Mutations in a minibinder against CysO-cysteine peptidase

The target is CysO-cysteine peptidase from Planctomycetota.

Target sequence: MLCIDKDKLSEIEKEARQSYPVECCGLLLGTNTSEKKVIEVRSIRNTNTERSHDRYEIEGREFIKADKEAARKGLQIIGIYHSHPDHPAIPSDFDTEHAWCGYSYLIAAVENGIKIEIRSWVFDDEKKVFQEEEINES

Starting binder sequence: QNNGRMIRFTGNRGIILLIQRNAEDPSLFTVYIKVDLESLGKQGYEEAPNDSYDPSYSRKVYTEDELRESMEDLDASPEAIDKIIELAKQ

Predicted complex (target, then binder):
């Protein structure tokens, strides 16, 4: 289960709509003690210039810096968000191939640049599939 | 030209680097990055097989300075960083 405030979801929705038809991406920062709780969202530049309409890529040094900055605030990276312009909020084959075990993958589908649907997923490394994760909006 | 030795560095927050001298430019390093939350609280480095990477790793080419900065950000000691780079150049 992923706990996230309404205003954090709204930030992601706004970015996804503004980035359309290009995929946006970023990091979910928070705590993962008894449940995953998002405290901060951090937009990261999508560096996949060749397939930016249906793929995203996060530069490794930016990821490492974000990890350090989160740790200094007593937070950790608990997941990644990205948008799916004109595709369902379901992990693609590319997402599945590049998935990291334990992270939440929050996907914001943006239909025609207008309609937003958000679903969250966790990769099961033993079964090699994503399983849908409940979002608890507060 | 061969890629040199591959070194696996595990940070204490689950970030793993695979580090190898770049085959196209030996002054640079190919760095593969992934997260493995089963390695939380475990830090160290070891030589790894050259075929240790898979598609779940993000790949990028780094200068030596960029690699040092990244390992410092992952709380590696100066001694470990120097040794890792020395090994990767062999």
């Amino acid at each position: 289960m992923l706990c996230i405030d309404k205003d954090k979801l709204s930030e992601i929705e706004k970015e996804a709509r503004q980035s359309y038809p290009v995929e946006c991406c970023g990091l979910l920062l928070g705590t993962n003690t008894s449940e995953k709780k998002v405290i901060e969202v951090r937009s990261i530049r999508n560096t996949n210039t060749e397939r930016s309409h249906d793929r995203y890529e996060i530069e490794g040094r930016e990821f490492i810096k974000a990890d350090k900055e989160a740790a200094r605030k007593g937070l950790q990276i608990i997941g990644i968000y990205h948008s799916h312009p004109d595709h369902p909020a379901i992990p693609s084959d590319f997402d599945t191939e590049h998935a990291w075990c334990g992270y939440s993958y929050l996907i914001a589908a943006v239909e025609n640049g207008i309609k937003i649907e958000i679903r969250s997923w966790v990769f099961d490394d033993e079964k090699k599939v994503f399983q849908e994760e409940e979002i608890n909006e507060s | 030209q061969n890629n040199g030795r591959m070194i696996r560095f595990t940070g204490n927050r689950g970030i793993i680097l695979l580090i190898q001298r770049n085959a196209e430019d030996p002054s640079l390093f190919t760095v593969y990055i992934k997260v493995d939350l089963e390695s939380l609280g475990k830090q160290g480095y070891e030589e790894a097989p050259n075929d240790s990477y898979d598609p779940s790793y993000s790949r990028k080419v780094y200068t030596e300075d960029e690699l040092r900065e990244s390992m410092e950000d992952l709380d590696a000691s100066p001694e470990a960083i120097d040794k890792i780079i020395e090994l990767a150049k062999q």

All structures and effects on binding described here are computed predictions, and none was measured in a laboratory.

1. On the binder's second strand, Ile15 rests against the target's Phe63 and Asp67, while Leu17 grazes target Ile64. With leucine in place of Ile15 and alanine in place of Leu17, does the mutant hold onto the target as well as before? Result: No, it is predicted to hold on far less well. It has no reliable placement on the target, so new contacts cannot be read. Altered hydrophobic packing may be responsible, but neither mutation can be singled out. The starting sequence remains the working design.

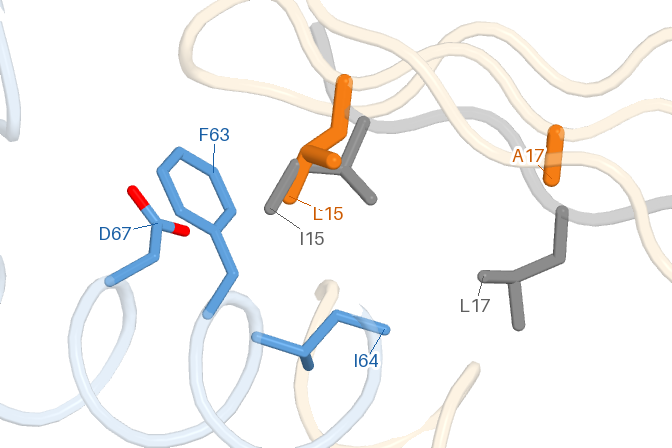
Leucine in place of Ile15 and alanine in place of Leu17, with old side chains gray, new ones orange, and target Phe63, Ile64 and Asp67 blue. These views use one predicted model apiece and draw its polar contacts as dashes; the text goes by what most predictions agree on, which may be fewer bonds.

2. The binder's loop residue Arg13 lies against the target's Asp67 and Ala71, forming a salt bridge with the aspartate. Is a mutant with methionine in place of Arg13 a poorer binder than the working design? Result: Yes, a far poorer one in the prediction, and it is dropped. How it sits on the target becomes uncertain. Methionine is long but uncharged, which suggests that pairing with Asp67 helps to anchor the binder.

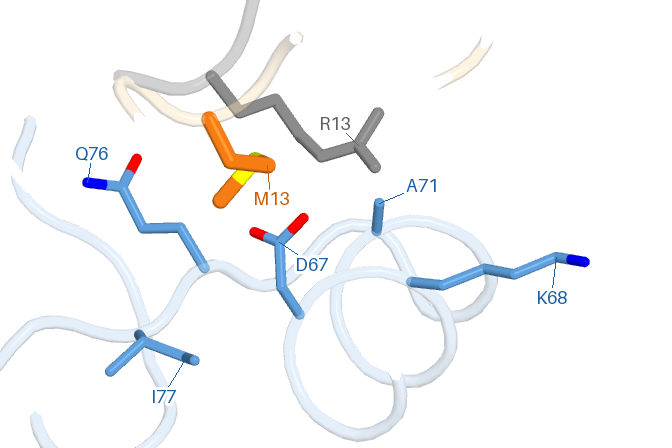
Methionine in place of Arg13, overlaid on the working design's pose near target Asp67, Lys68 and Ala71.

3. Glu66, on the binder's first helix, leans on the target's Arg61 and pairs with its charge. Is there any binding benefit from tyrosine in place of Glu66? Result: None. It is a predicted liability, so glutamate stays. The tyrosine touches Arg61 and hydrogen-bonds to target Glu59, and new salt bridges form elsewhere, but binder Tyr62 loses its packing against Arg61. The bulky ring may be disturbing its neighbour's fit.

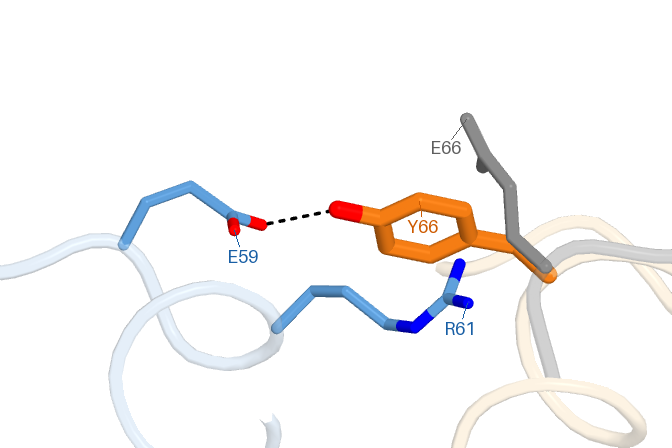
Tyrosine in place of Glu66, beside target Glu59 and Arg61.

4. Binder Ile15 touches the target's Phe63 and Asp67, and Leu74, on the binder's first helix, touches target Ile64. With valine in place of Ile15 and glutamine in place of Leu74, does the binder keep its hold? Result: No, its modelled hold is much weaker, and neither mutation is kept. No dependable arrangement of the complex emerges. A polar amide is plausibly a poor partner for the hydrophobic Ile64, though this mutant cannot separate the two changes.

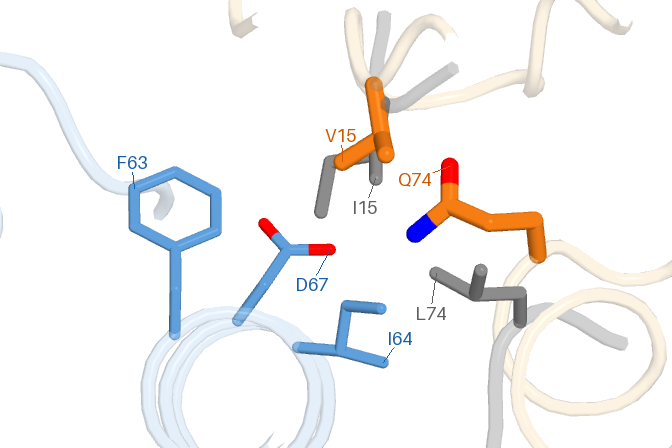
Valine in place of Ile15 and glutamine in place of Leu74, with target Phe63, Ile64 and Asp67.

5. Tyr62, on the binder's fifth strand, lies against the target's Arg61 and hydrogen-bonds to its backbone. Does tryptophan in place of Tyr62 make a poorer binder? Result: No, a better one is predicted, and it becomes the working design. The tryptophan gives up that hydrogen bond but covers target Gly60 as well as Arg61, while binder Lys60 gains a hydrogen bond to the backbone of target Ile58. Glycine has no side chain, so it probably leaves a flat patch that suits the broader ring.

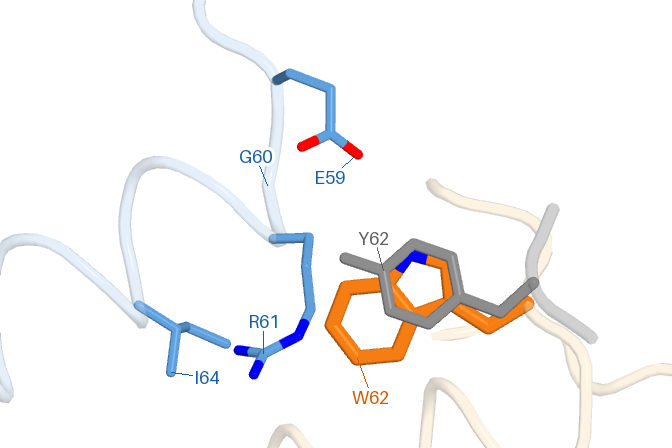
Tryptophan in place of Tyr62, near target Glu59, Gly60, Arg61 and Ile64.

6. On the binder's third strand, Ile33 touches the target's Gly60, and Lys34 only brushes target Trp100. Does binding benefit from tryptophan in place of Ile33 together with arginine in place of Lys34? Result: Yes, there is a predicted benefit, and both are carried forward. Trp33 spans target Gly60, Phe63 and Trp100, and Arg34 settles against Trp100. Binder Ile15 now reaches target Ile64 and binder Trp62 hydrogen-bonds to target Glu59, although contacts with the target's Cys101 and Ile58 are lost. The large ring may fill space between the target's helix and loop, but the credit cannot be divided on this evidence alone.

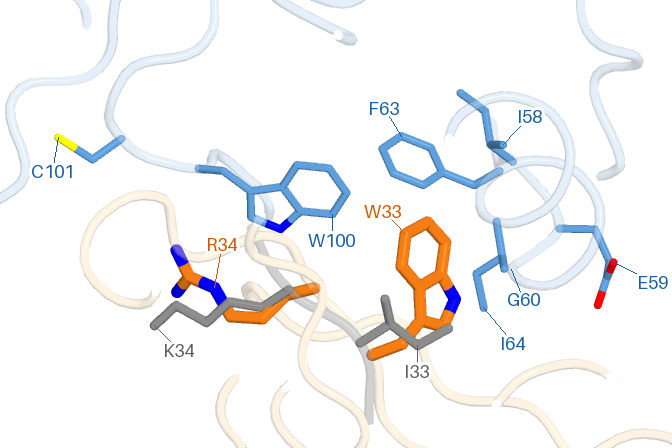
Tryptophan in place of Ile33 and arginine in place of Lys34, with target residues including Gly60, Phe63 and Trp100.

7. The binder's loop residue Leu37 sits against target Gly102 and Tyr103, while Ser70, on its first helix, skims target Arg61 and Ile64. Given glutamine in place of Leu37 and methionine in place of Ser70, does the mutant hold on as well as before? Result: No, it is computed to hold on less well and is set aside. Glutamine keeps the leucine's partners, and methionine makes fuller contact with Arg61 and Ile64. However, binder Trp62 loses its hydrogen bond to target Glu59, and binder Glu66 no longer leans on Arg61. Either crowding by methionine or the polarity of glutamine could be the cause.

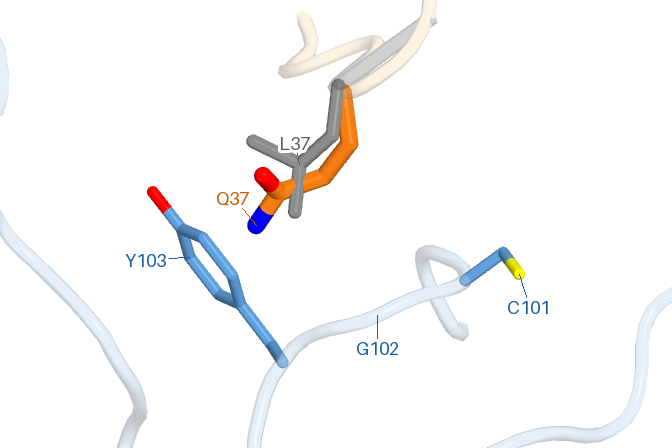
Glutamine in place of Leu37, beside target Cys101, Gly102 and Tyr103.

8. Binder Trp33 contacts the target's Gly60, Phe63 and Trp100. Is a mutant with valine in place of Trp33 a poorer binder than the working design? Result: Yes, it is predicted to be much poorer, so tryptophan stays. Valine manages only a glancing contact with Trp100. Despite a new salt bridge elsewhere, binder Ile15, Pro55 and Trp62 also lose interactions with the target. The small side chain probably leaves a hollow that loosens the surrounding interface.

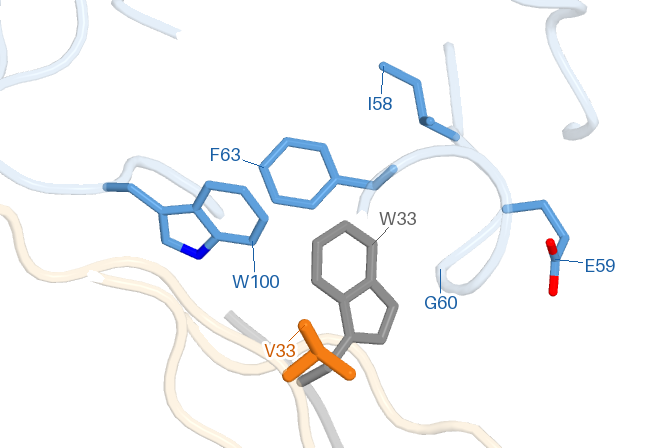
Valine in place of Trp33, with target residues including Gly60, Phe63 and Trp100.

9. Lys60, on the binder's fifth strand, makes faint contact with the target's Glu59. Is anything gained from asparagine in place of Lys60? Result: Yes, predicted binding improves, and the mutation joins the working design. Asparagine lies against Glu59 and hydrogen-bonds to the backbone of target Gly60. A short amide seems to fit this edge of the target's helix better than a long, flexible lysine, even though lysine's charge complements the glutamate.

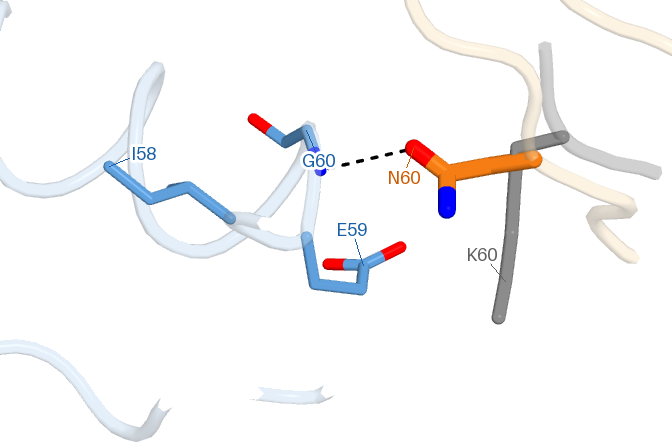
Asparagine in place of Lys60, near target Ile58, Glu59 and Gly60.

10. Binder Arg34 rests on the target's Trp100. With proline in place of Arg34, does the binder hold on as firmly? Result: No, its predicted hold is far weaker, and the mutant is discarded. Proline hardly reaches Trp100. Binder Trp33 picks up target Glu59, but binder Pro55 parts from target Glu97, and binder Ser56 loses its backbone hydrogen bond to Trp100. Proline restricts the backbone and lacks an amide hydrogen, so it likely distorts the third strand and shifts the nearby loop.

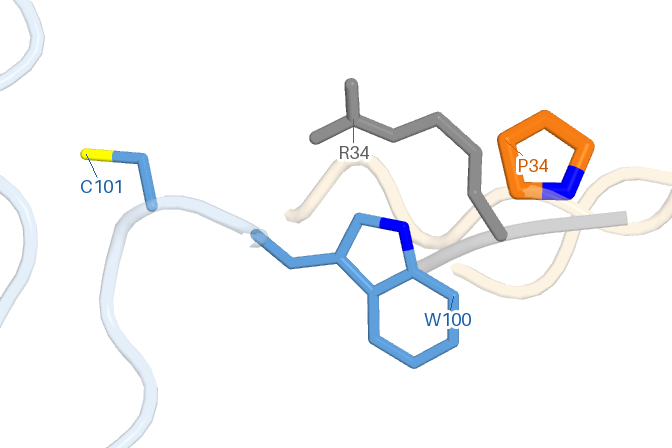
Proline in place of Arg34, beside target Trp100 and Cys101.

11. Binder Trp33 meets the target's Gly60, Phe63 and Trp100, and binder Ser70 lightly touches target Arg61 and Ile64. Do isoleucine in place of Trp33 and valine in place of Ser70 make a poorer binder? Result: Yes, a poorer one as modelled, so neither is adopted. Valine fits against Arg61 and Ile64, but isoleucine reaches only Gly60. Binder Arg13, Pro55 and Asn60 lose packing contacts, though binder Ser56 gains a backbone hydrogen bond to target Glu97. Given mutant 8, losing the large ring is the likelier cause, but an effect of Val70 cannot be excluded.

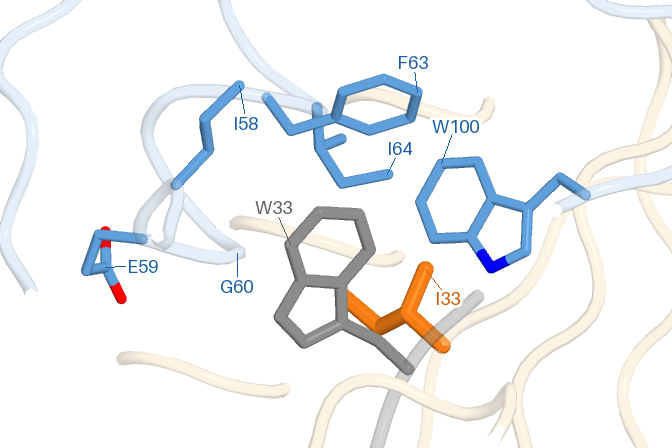
Isoleucine in place of Trp33, with target residues including Gly60, Phe63, Ile64 and Trp100.

12. Val35, on the binder's third strand, sits among the target's Phe63, Trp100 and Tyr103, while binder Leu74 meets target Ile64. Is there any benefit from isoleucine in place of Val35 and phenylalanine in place of Leu74? Result: None. The pair is a predicted liability and is left behind. Isoleucine keeps the same aromatic partners, and phenylalanine touches target Asp67 as well as Ile64. Binder Pro55 and Asp73 gain contacts, but binder Ile15 comes away from target Phe63, Ile64 and Asp67. Extra bulk at either position may lift the second strand off the target's helix.

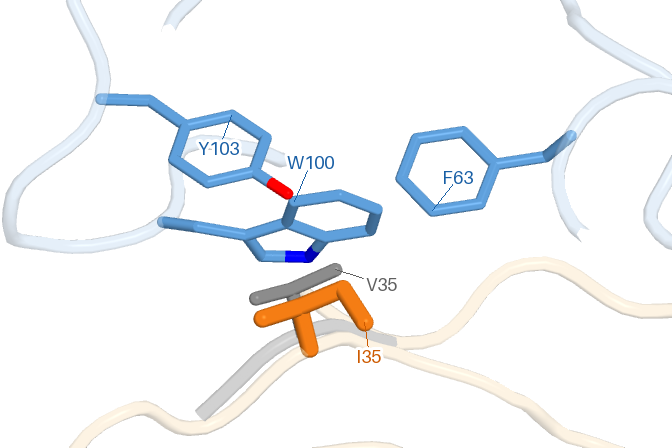
Isoleucine in place of Val35, among target Phe63, Trp100 and Tyr103.

13. Binder Glu66 touches the target's Arg61 and forms a salt bridge with it. With lysine in place of Glu66, does the mutant still hold on as well? Result: Yes, about as well in the prediction, and the working design is unchanged. Lysine still lies along Arg61, and binder Asp73 takes up a salt bridge with that arginine. Nearby acidic residues apparently compensate, which suggests that the lost salt bridge alone does not explain mutant 3.

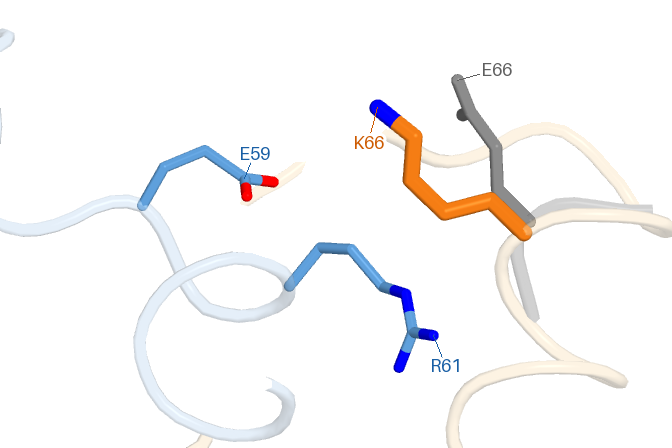
Lysine in place of Glu66, near target Glu59 and Arg61.

14. Binder Arg34 lies against the target's Trp100. Is a mutant with lysine in place of Arg34 a poorer binder? Result: No, it is predicted to be roughly equivalent, and arginine is retained. Lysine also rests on Trp100, so either long, positively charged side chain seems to serve. This points to Trp33 as the main source of the gain in mutant 6.

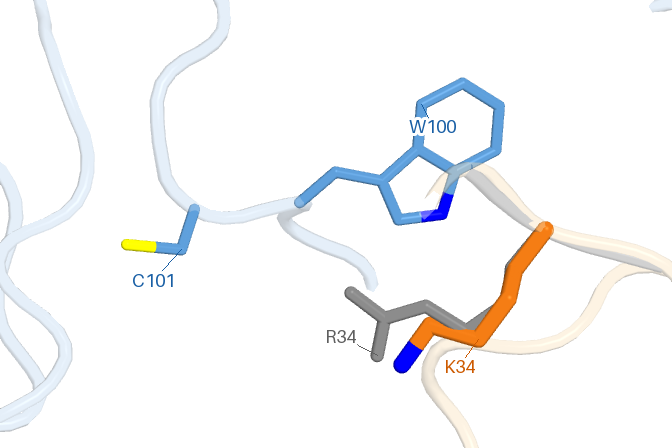
Lysine in place of Arg34, beside target Trp100 and Cys101.

15. Binder Trp62 covers the target's Gly60 and Arg61 and hydrogen-bonds to its Glu59. Does binding gain from aspartate in place of Trp62? Result: No, it is a computed liability, so tryptophan remains. Aspartate loses the ring's contacts and puts a negative charge close to Glu59, and binder Asn60 no longer lies against that glutamate. Lost surface contact and charge repulsion probably both contribute.

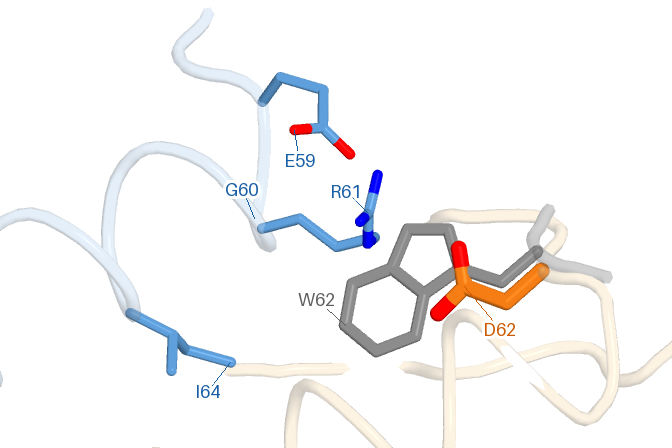
Aspartate in place of Trp62, near target Glu59, Gly60, Arg61 and Ile64.

16. Binder Val35 contacts the target's Phe63, Trp100 and Tyr103. With alanine in place of Val35, is the hold on the target as good as before? Result: Yes, it is expected to be about as good, though with no gain the working design keeps valine. Alanine touches the same aromatic residues, suggesting that a small nonpolar side chain is enough here.

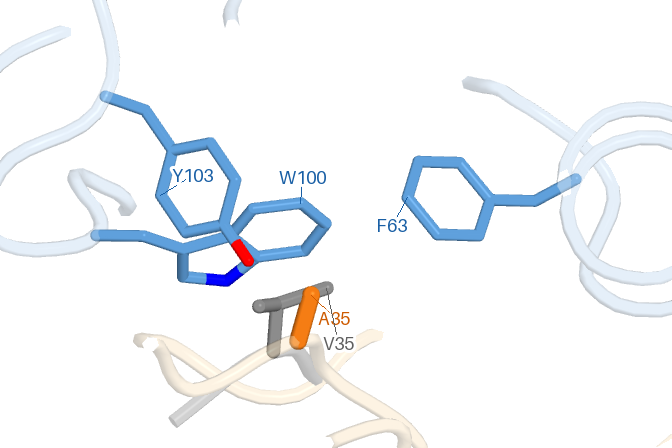
Alanine in place of Val35, among target Phe63, Trp100 and Tyr103.

17. Binder Ile15 lies against the target's Phe63, Ile64 and Asp67. Does valine in place of Ile15, on its own, make a poorer binder? Result: No, the modelled binding is about equal, and isoleucine stays. Valine keeps Phe63 and Ile64 but leaves Asp67, and binder Glu69 loses its salt bridge to target Arg61. The hydrophobic contacts appear sufficient. This casts suspicion on Gln74 in mutant 4, although the working design has changed since then.

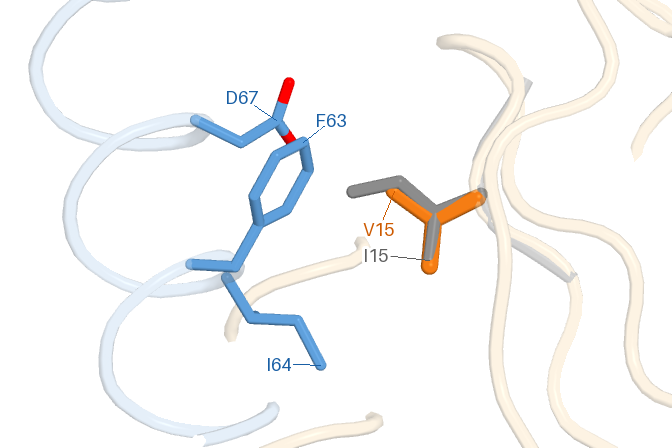
Valine in place of Ile15, with target Phe63, Ile64 and Asp67.

18. Binder Leu74 rests on the target's Ile64. Is there any binding benefit from tyrosine in place of Leu74? Result: Neither benefit nor harm is predicted, so leucine is kept. Tyrosine maintains the Ile64 contact and both touches and hydrogen-bonds to target Asp67. In exchange, binder Arg13 and Ile15 lose their packing against Asp67, and Ile15 also leaves Ile64. The gains and losses seem to cancel.

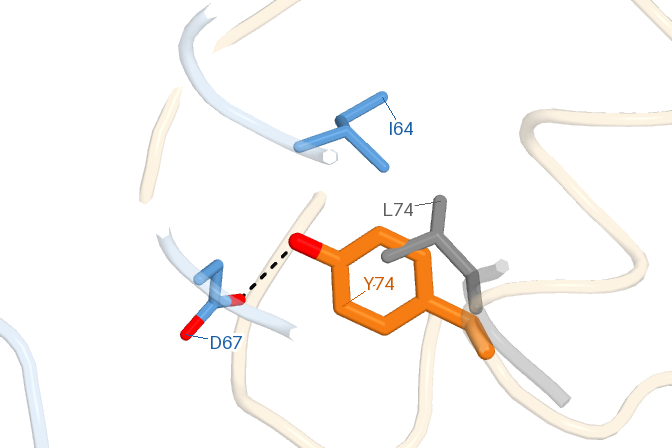
Tyrosine in place of Leu74, beside target Ile64 and Asp67.

19. The binder's loop residue Ser56 hydrogen-bonds through its backbone to the target's Trp100. With threonine in place of Ser56, does the mutant hold on as well as before? Result: Yes, the predicted hold is much the same, and serine stays. Threonine makes the same hydrogen bond, presumably because an extra methyl group matters little to a contact made by the main chain.

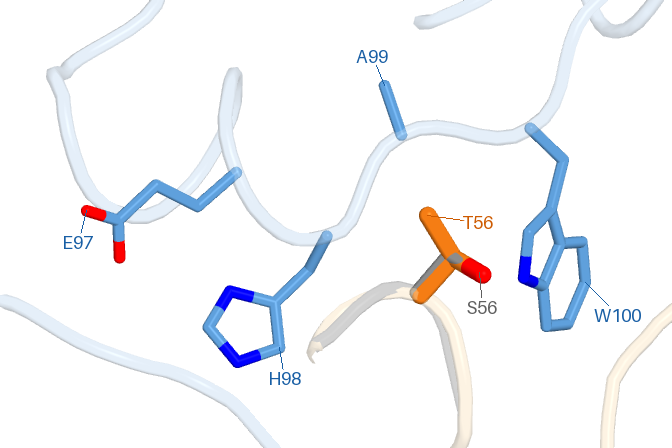
Threonine in place of Ser56, near target Glu97, His98, Ala99 and Trp100.

The best design overall is mutant 9, which is predicted to bind far better than the start and has a confidently modelled interface. It carries tryptophan in place of Ile33, arginine in place of Lys34, asparagine in place of Lys60 and tryptophan in place of Tyr62.

Final binder sequence: QNNGRMIRFTGNRGIILLIQRNAEDPSLFTVYWRVDLESLGKQGYEEAPNDSYDPSYSRNVWTEDELRESMEDLDASPEAIDKIIELAKQ

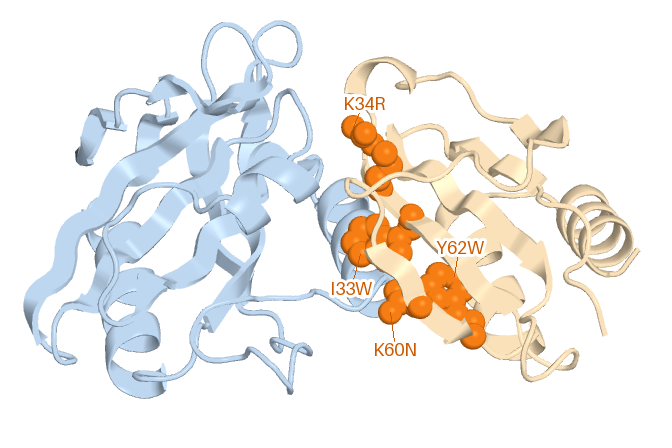
The whole final complex, with the target pale blue, the binder pale orange, and side chains that differ from the start as orange spheres.

What does this target want from a binder? The predictions favor large aromatic side chains around the target's Gly60: tryptophan at binder position 33, reaching target Phe63 and Trp100, and another at position 62, extending over target Arg61. They also favor asparagine at binder position 60, where it can bond to the target's backbone, and arginine at position 13 to pair with target Asp67.

Around these residues, modest nonpolar side chains suffice in the predictions, with isoleucine or valine at binder position 15 and valine or alanine at 35. Position 74 accepts leucine or tyrosine against target Ile64. There is similar freedom for arginine or lysine at binder position 34, serine or threonine at 56, and glutamate or lysine at 66.

The predictions argue against shrinking the binder's Trp33, removing the charge of its Arg13, or placing proline at 34, aspartate at 62 or tyrosine at 66. Leucine at 15, alanine at 17, isoleucine at 35, glutamine at 37, methionine or valine at 70, and glutamine or phenylalanine at 74 also call for caution, though each lowers predicted binding as part of a pair and its own effect is unknown.